# Fitting a helical minibinder to a MarR-type domain

The site on this target, an HTH marR-type domain-containing protein from the PVC group, posed a problem of mixed chemistry. Nonpolar side chains lay among lysines, an arginine and exposed loop backbone, so a binder had to cover greasy surface without burying polar groups unpartnered.

Target sequence: MAMNQPLTAKQIARKTGIPMDTCSYTIAKLTARGLLTCLNPKAMNSRLYWITELGRQCRKQLYQDKNLPYKEYDLPSVNWPLYGWLCYSHRAAVIRFLTEPMQPSAIKRTLRIYKPNVKISANNIRDVVRLLLEKGIVQKVFVRKKAHPRYELTEVGHKLRQLLIQSEMSF

Starting binder: MNFLFSFNKILLFILFMILIDMKEAIEDLEKFIKSGGGGSDSAREQLKELKEEYEKAKKNKEKFEKLEKKELEKE

The two are predicted to dock like this:
Amino acid sequence: MAMNQPLTAKQIARKTGIPMDTCSYTIAKLTARGLLTCLNPKAMNSRLYWITELGRQCRKQLYQDKNLPYKEYDLPSVNWPLYGWLCYSHRAAVIRFLTEPMQPSAIKRTLRIYKPNVKISANNIRDVVRLLLEKGIVQKVFVRKKAHPRYELTEVGHKLRQLLIQSEMSF
Amino acid sequence: MNFLFSFNKILLFILFMILIDMKEAIEDLEKFIKSGGGGSDSAREQLKELKEEYEKAKKNKEKFEKLEKKELEKE
Repeated sequence: MAMNQPLTAKQIARKTGIPMDTCSYTIAKLTARGLLTCLNPKAMNSRLYWITELGRQCRKQLYQDKNLPYKEYDLPSVNWPLYGWLCYSHRAAVIRFLTEPMQPSAIKRTLRIYKPNVKISANNIRDVVRLLLEKGIVQKVFVRKKAHPRYELTEVGHKLRQLLIQSEMSF
Repeated sequence: MNFLFSFNKILLFILFMILIDMKEAIEDLEKFIKSGGGGSDSAREQLKELKEEYEKAKKNKEKFEKLEKKELEKE
């Protein structure tokens, strides 16, 4: 299921192969001119951008001039500031691989296998998990006495993870 | 929801705008070099790199355009 969704400048750079500073420059220009808007303006990192009504008018004219098929699409109903917060740094890495109830040690082991360039300590993973709990993105799984707790995605967490994975797909 | 939409439509719009900006930058740098301001190897190297980036982005745009047309024709 491919979805039309807001993207960060980093996600745009990854999907297009265009350098981050070039993407950021154009995005800032379009936002200043009112063609894009930032959905999480209070965020210092992982700002998400979406098209405004004026941007849609510009896009419609551009597509007509290029003889491209044109279709409107709606912004999905999502807590975009929360999603943007999740997209930052180690939070995104942790949530991507939380496919089943896992202990923090298992999360670290999985990240070392699949994302060896991401250097994250056990303490950082525990801190990320604590923040994910606070935000309602994960929950503790009931465990027997004296076992280390496992963490799984909540319903909100599953939806946000799906958006994250879709934002990383390329064609 | 239509599962046939496998591609982010705002991405293509942003990609168009990036290409427009890159093309303008290429044209400006070519004008600067032709006016004698580009006697340095640095300006010519920047132009070469920018043209390479432009061609890569243009190929991605064409790929995304074909995917968008294909998905709409299935509807």

The binder met the target through an N-terminal loop and two helices. Each round mutated the parent sequence, the best design up to that point, at several positions at once, so no outcome could be pinned on one mutation. All structures and binding outcomes here were computed, not measured.

## Where the loop enters the first helix

Round 1 made N8F, K9P and I10V, which seemed to help predicted binding. In the binder's loop, F8 gave up a hydrogen bond to the backbone of target Q5 but lay against target Q5, L7 and K15, plausibly burying more nonpolar surface. P9, a residue well suited to starting a helix, kept target Y73 while losing N4. V10 still touched target W50 and I51. All three mutations entered the parent sequence.

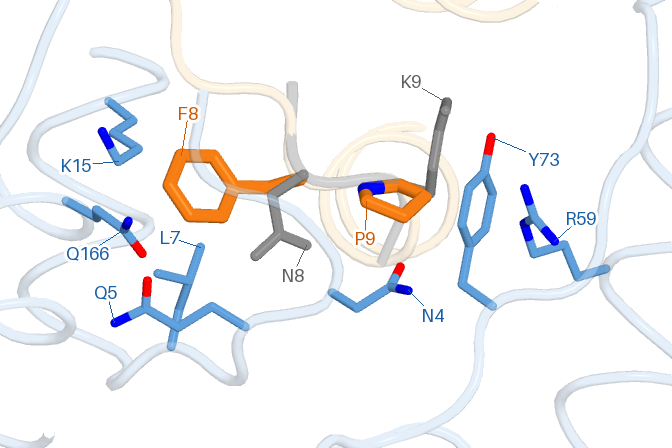
N8F and K9P near target N4, Q5, L7, K15 and Y73, with old side chains gray, new ones orange and target residues blue. Dashes in these pictures mark polar contacts in a single prediction; some don't hold up in repeat predictions, and the text doesn't count them.

## Along the two helices

Round 2 combined F16Y, A57L, K69Y and L72V, and the modelled interaction was disfavoured. In the first helix, Y16 traded target L68 for Y63. In the second, L57 and Y69 found no new partners, and V72 lost target P69. Binder D21 also lost its hydrogen bond to target T26, a possible cost. The parent sequence stayed.

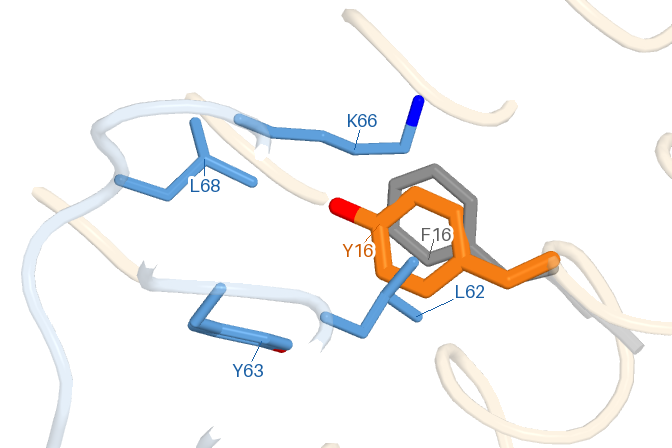
F16Y beside target L62, Y63, K66 and L68.

Round 3, with P9L, F13K, D21N and E65M, lost much predicted strength against the parent sequence. The variant could not be placed reliably, so only the old contacts offered clues. Binder F13 had rested on target I51, C58, R59 and L62, where lysine would bring a positive charge near an arginine. Neutral N21 could not reproduce the salt bridge to target K29.

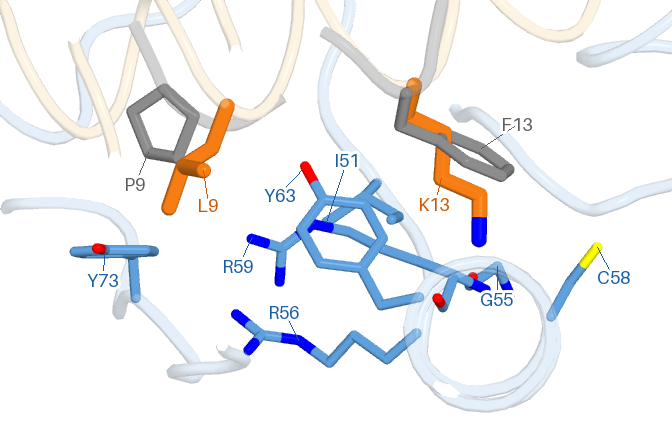
F13K and P9L, laid onto the parent's pose, near target I51, C58, R59 and Y73.

Round 4 brought F8N, D21L and L72E, which were expected to weaken the complex greatly. Binder N8 recovered its hydrogen bond to target Q5 but lost K15. L21 still touched target T26 and K29, yet could offer neither a hydrogen bond nor a charge, and E72 lost target K71. The mutations were discarded.

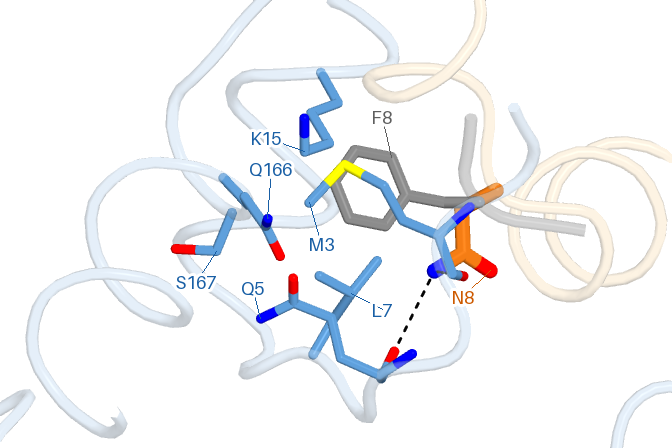
F8N among target M3, Q5, L7 and K15.

After V10F, F16H and E53I in round 5, predicted binding improved. Binder F10 reached beyond target W50 and I51 to P6, L7, L36 and Y49, and its backbone hydrogen-bonded to target N4. In the second helix, I53 settled on target I18 and P19, a nonpolar patch that glutamate had hardly engaged. H16 retained only target L62, so it may simply have been tolerated. This variant became the parent sequence.

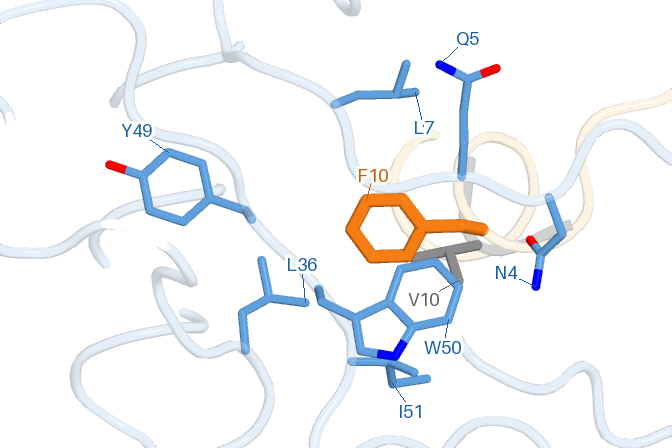
V10F against target L7, L36, Y49, W50 and I51.

Round 6 introduced D21V, L72V and E75Q, which seemed to hurt predicted binding. Binder V21 exchanged the polar links to target T26 and K29 for contact with Y25. Near the binder's C-terminus, V72 lost target K71 and Q75 gave up the salt bridge to it. The parent sequence was kept.

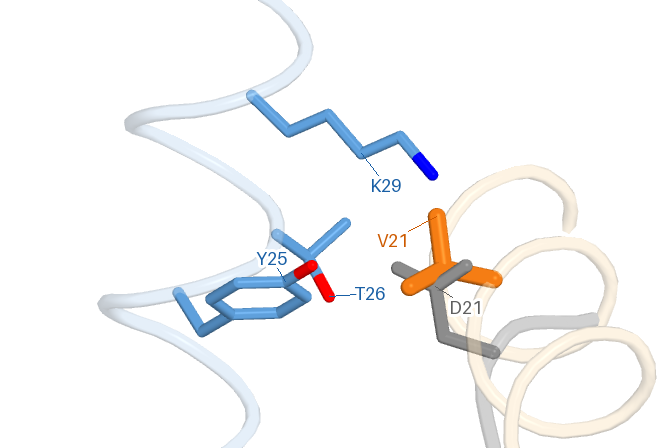
D21V beside target Y25, T26 and K29.

With P9A, D21L, N60E and F64W in round 7, the computed interaction was strongly disfavoured. Binder A9 kept target Y73 but lost A2 and N4, and nearby F7 let go of target M1 and A2, suggesting a loosened loop. L21 again lacked aspartate's polar links. E60 moved from target F171 to T16, while W64 stayed on F171. None was retained.

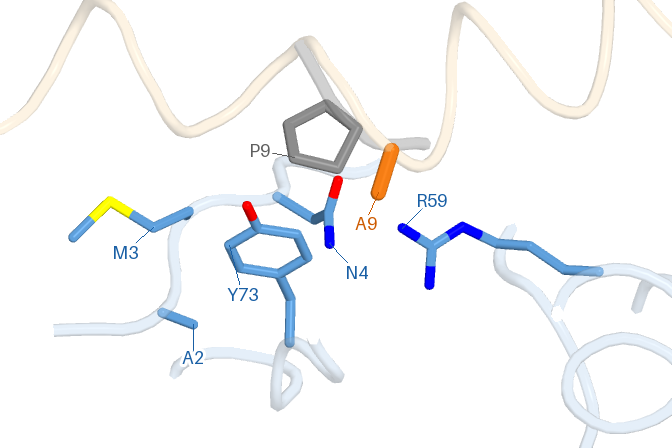
P9A near target A2, M3, N4 and Y73.

## Position 10 and its neighbours

Round 8 made F7Y, F8N, F10N and F64Y, and the modelled interaction lost strength against the parent sequence. Binder Y7 hydrogen-bonded to target Y73, N8 to the backbone of target M3 and Q5, and N10 to that of target Y49, while Y64 remained on target F171. However, N10 left target P6, L7, L36 and I51. The new hydrogen bonds probably did not repay the lost nonpolar burial, since polar groups must first shed water.

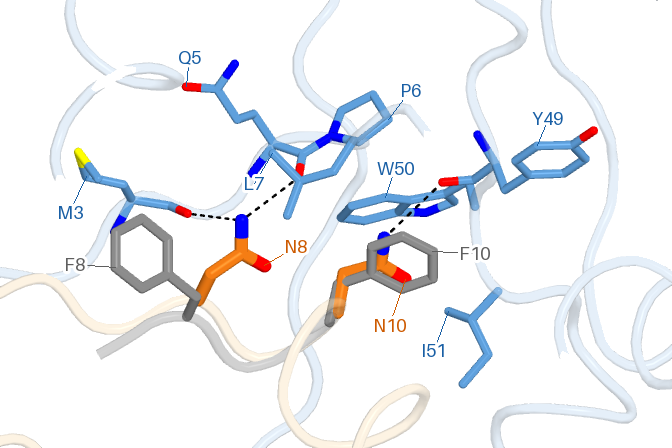
F10N and F8N near target M3, Q5, L7, Y49, W50 and I51.

Round 9 combined F5K, F10I, L72V and E75Q, which were expected to strengthen the complex. Binder K5 preserved a backbone hydrogen bond to target M1. I10 touched only target P6, W50 and I51, but binder F8 regained target Q5 and L7 and added S167, perhaps because the smaller neighbour left room. V72 and Q75, both present in the unsuccessful round 6, now lay against target K71. All four mutations passed into the parent sequence.

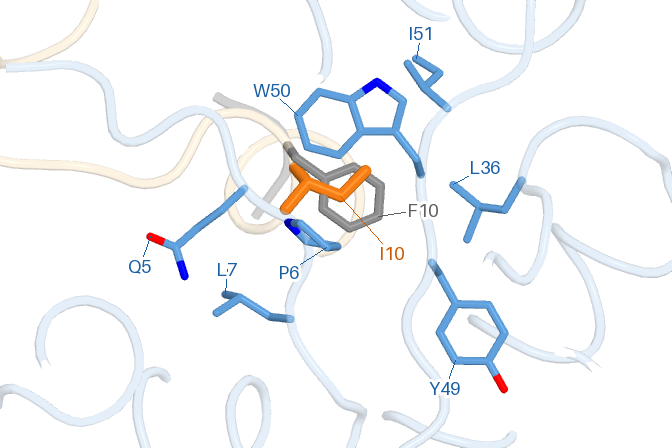
F10I among target P6, L7, L36, W50 and I51.

After F8V, P9F, M22N and V72D in round 10, predicted binding deteriorated sharply, and no dependable arrangement of the complex emerged. Valine was probably too short to replace binder F8, and phenylalanine lacked the backbone restraint of P9. Polar residues also replaced side chains that had touched target T22, P69 and K71. The parent sequence stood.

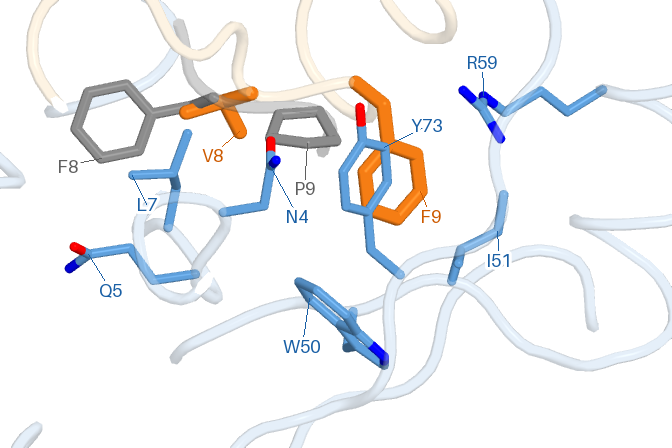
F8V and P9F near target N4, Q5, L7 and Y73.

Round 11 brought F7S, I10F and D21V, which seemed to hurt predicted binding severely. Binder S7 lost the backbone hydrogen bonds to target M1 and M3, and V21 the salt bridge to target K29. F10 spread out again while F8 lost target Q5 and L7, as in round 5, suggesting that the rings competed for space. Because F10 had been part of that earlier gain, the other mutations were likelier causes.

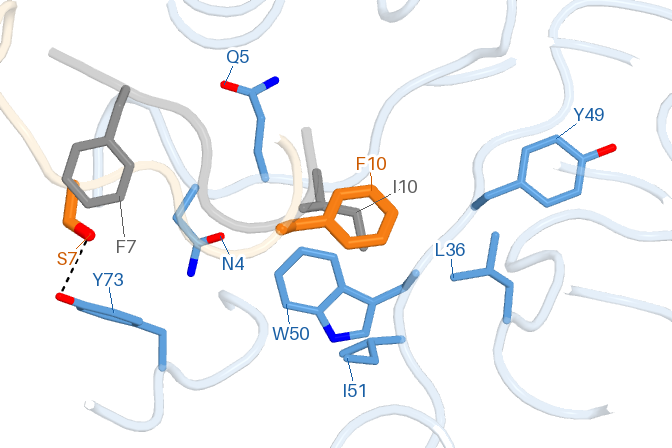
I10F and F7S near target N4, L36, Y49, W50, I51 and Y73.

## The loop and the target's chain ends

With F7Y, F8D and Q75E in round 12, the modelled interaction was disfavoured. Binder D8 formed a salt bridge with target K15 but lost M3, Q5, S167 and F171, apparently a poor exchange. Y7 retained only target Y73, and E75 merely grazed target K71. The variant was set aside.

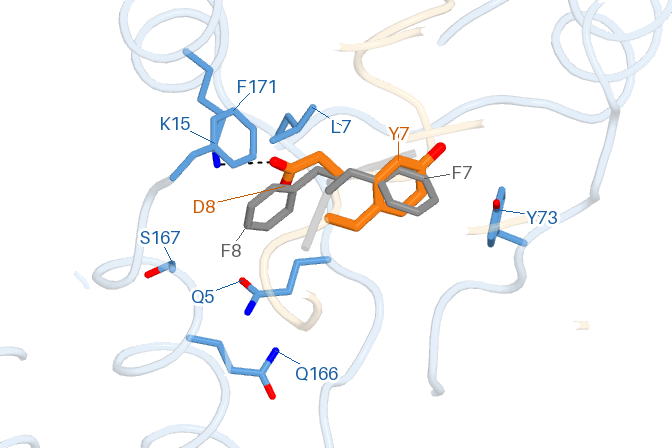
F8D and F7Y near target L7, K15, Y73, S167 and F171.

Round 13, with F3A, F8Q, M17L and Q75Y, fell far below the parent sequence in predicted strength. Binder A3 lost target M3 and Q166, and Q8 held only target L7, so both loop positions covered less surface. L17 kept target L30, and Y75 gained a hydrogen bond to target K71, evidently without compensating.

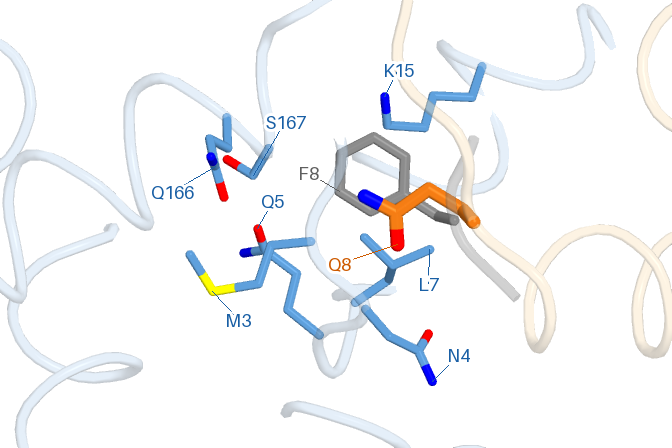
F8Q among target M3, Q5, L7, K15 and S167.

Round 14 made M1F, L4N, F13P and F64L, which were expected to weaken the complex. The binder shifted on the target. P13 kept target R59 but lost L36 and I51, and a proline inside a helix also removes a backbone hydrogen bond. Binder F1 and N4 only brushed the target, while L64 stayed on target F171. The parent sequence was unchanged.

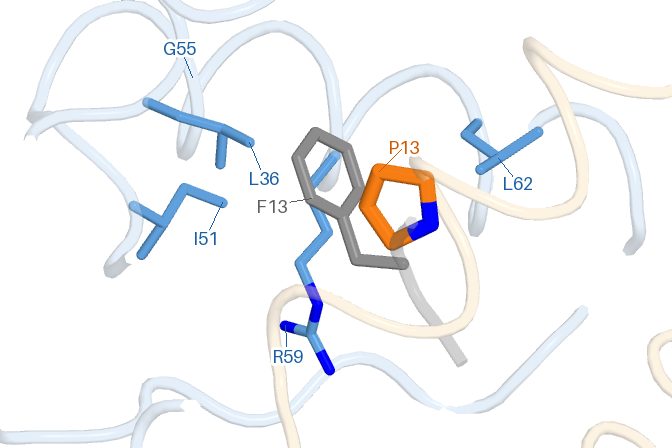
F13P near target L36, I51, R59 and L62.

After F3N, F7S, H16M and D21V in round 15, computed binding deteriorated greatly. Binder N3 had no stable partner, and S7 scarcely reached target M3. M16 traded target K66 for Y63. V21 touched target T26, K29 and L30, but again without polar bonds. Losing both loop rings and the aspartate probably accounted for the decline.

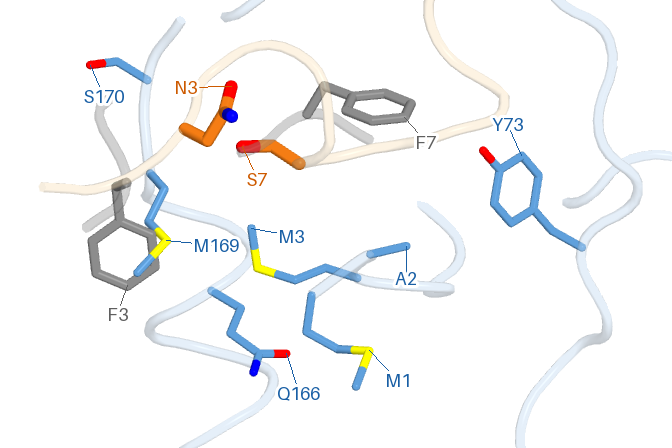
F7S and F3N near target M1, A2, M3, Y73, Q166 and M169.

Round 16 combined F3E, F8Y, P9G and L15N, which seemed to hurt predicted binding badly. The binder moved, and Y8, though still aromatic, kept only target F171. E3, G9 and N15 made just glancing contacts, with N15 leaving target T16. Flexible glycine may have unsettled the start of the helix. The mutations were dropped.

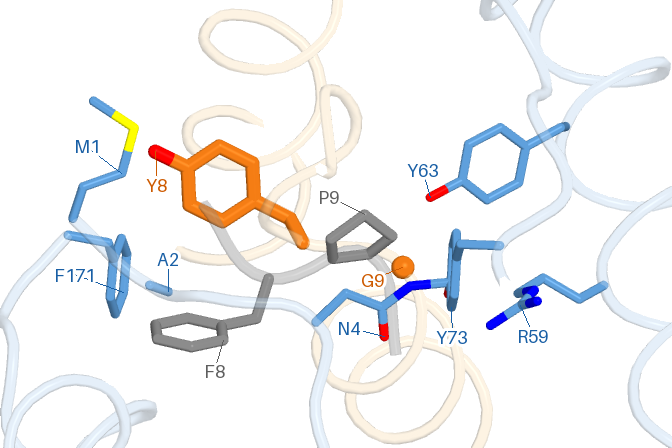
F8Y and P9G, with the parent binder laid onto the new pose, near target A2, N4, Y73 and F171.

With F7Y, E65M, K69Y and Q75R in round 17, the modelled interaction was heavily disfavoured. Binder Y7 kept its backbone hydrogen bonds but lost target Y73. M65 and Y69 retained target L68 and P69, while R75 left target K71, possibly through charge repulsion. These modest changes did not explain so large a fall.

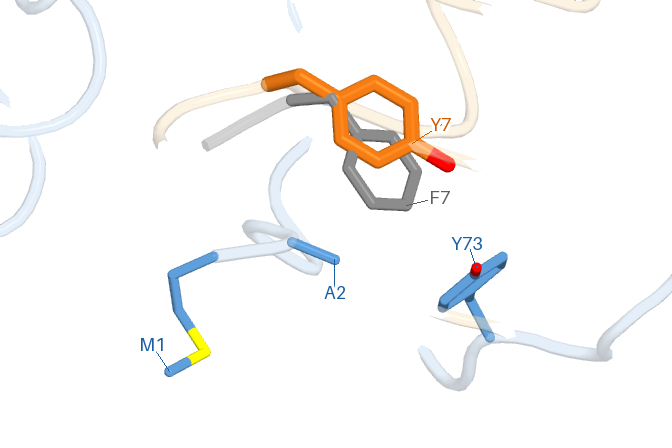
F7Y beside target M1, A2 and Y73.

Round 18, with F7Y, M22S and V72Y, lost a great deal of predicted strength against the parent sequence. In a shifted pose, binder Y7 left the target's N-terminus for L7, K15 and the backbone of Q166, apparently displacing binder F8 from target M3 and Q5. S22 lost target T22, and Y72 lost target K71. The parent sequence remained.

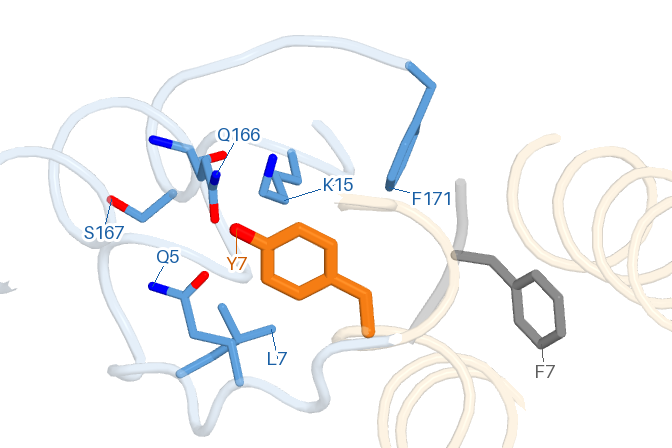
F7Y, with the parent binder laid onto the new pose, near target Q5, L7, K15 and Q166.

## The whole interface

The best design came from round 9. It had a confidently modelled interface and was predicted to bind far better than the start. It carried F5K, N8F, K9P, F16H, E53I, L72V and E75Q, with position 10 back at isoleucine.

Final binder: MNFLKSFFPILLFILHMILIDMKEAIEDLEKFIKSGGGGSDSAREQLKELKEIYEKAKKNKEKFEKLEKKEVEKQ

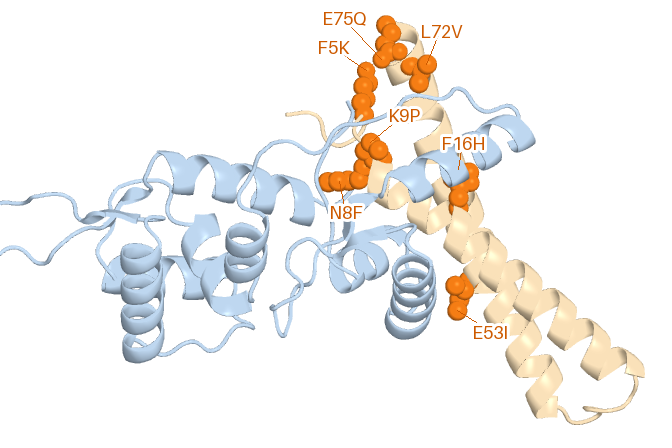
The final complex, with the target pale blue, the binder pale orange and side chains that differ from the start as orange spheres.

The predictions favoured phenylalanines at binder positions 3, 7 and 8, against the target's chain ends and, for F8, target L7 and K15. They favoured proline at 9 and a nonpolar side chain at 10 against target W50 and I51, where isoleucine seemed to leave room for F8. Along the helices they favoured F13 against target L36, I51 and R59, and I53 on target I18 and P19. Binder L11, I14, M17 and I18 supplied further nonpolar contact, although they were little tested or untested.

The clearest polar preference was binder D21, paired with target T26 and K29. Binder E68 also paired with target R59 but was never mutated. Every variant that replaced F3, F7, F8, P9, F13 or D21 was predicted to bind worse, always with other mutations present. The predictions therefore argued against shrinking the loop's rings or making them polar, even as tyrosine, against lysine or proline at 13, and against removing the charge at 21.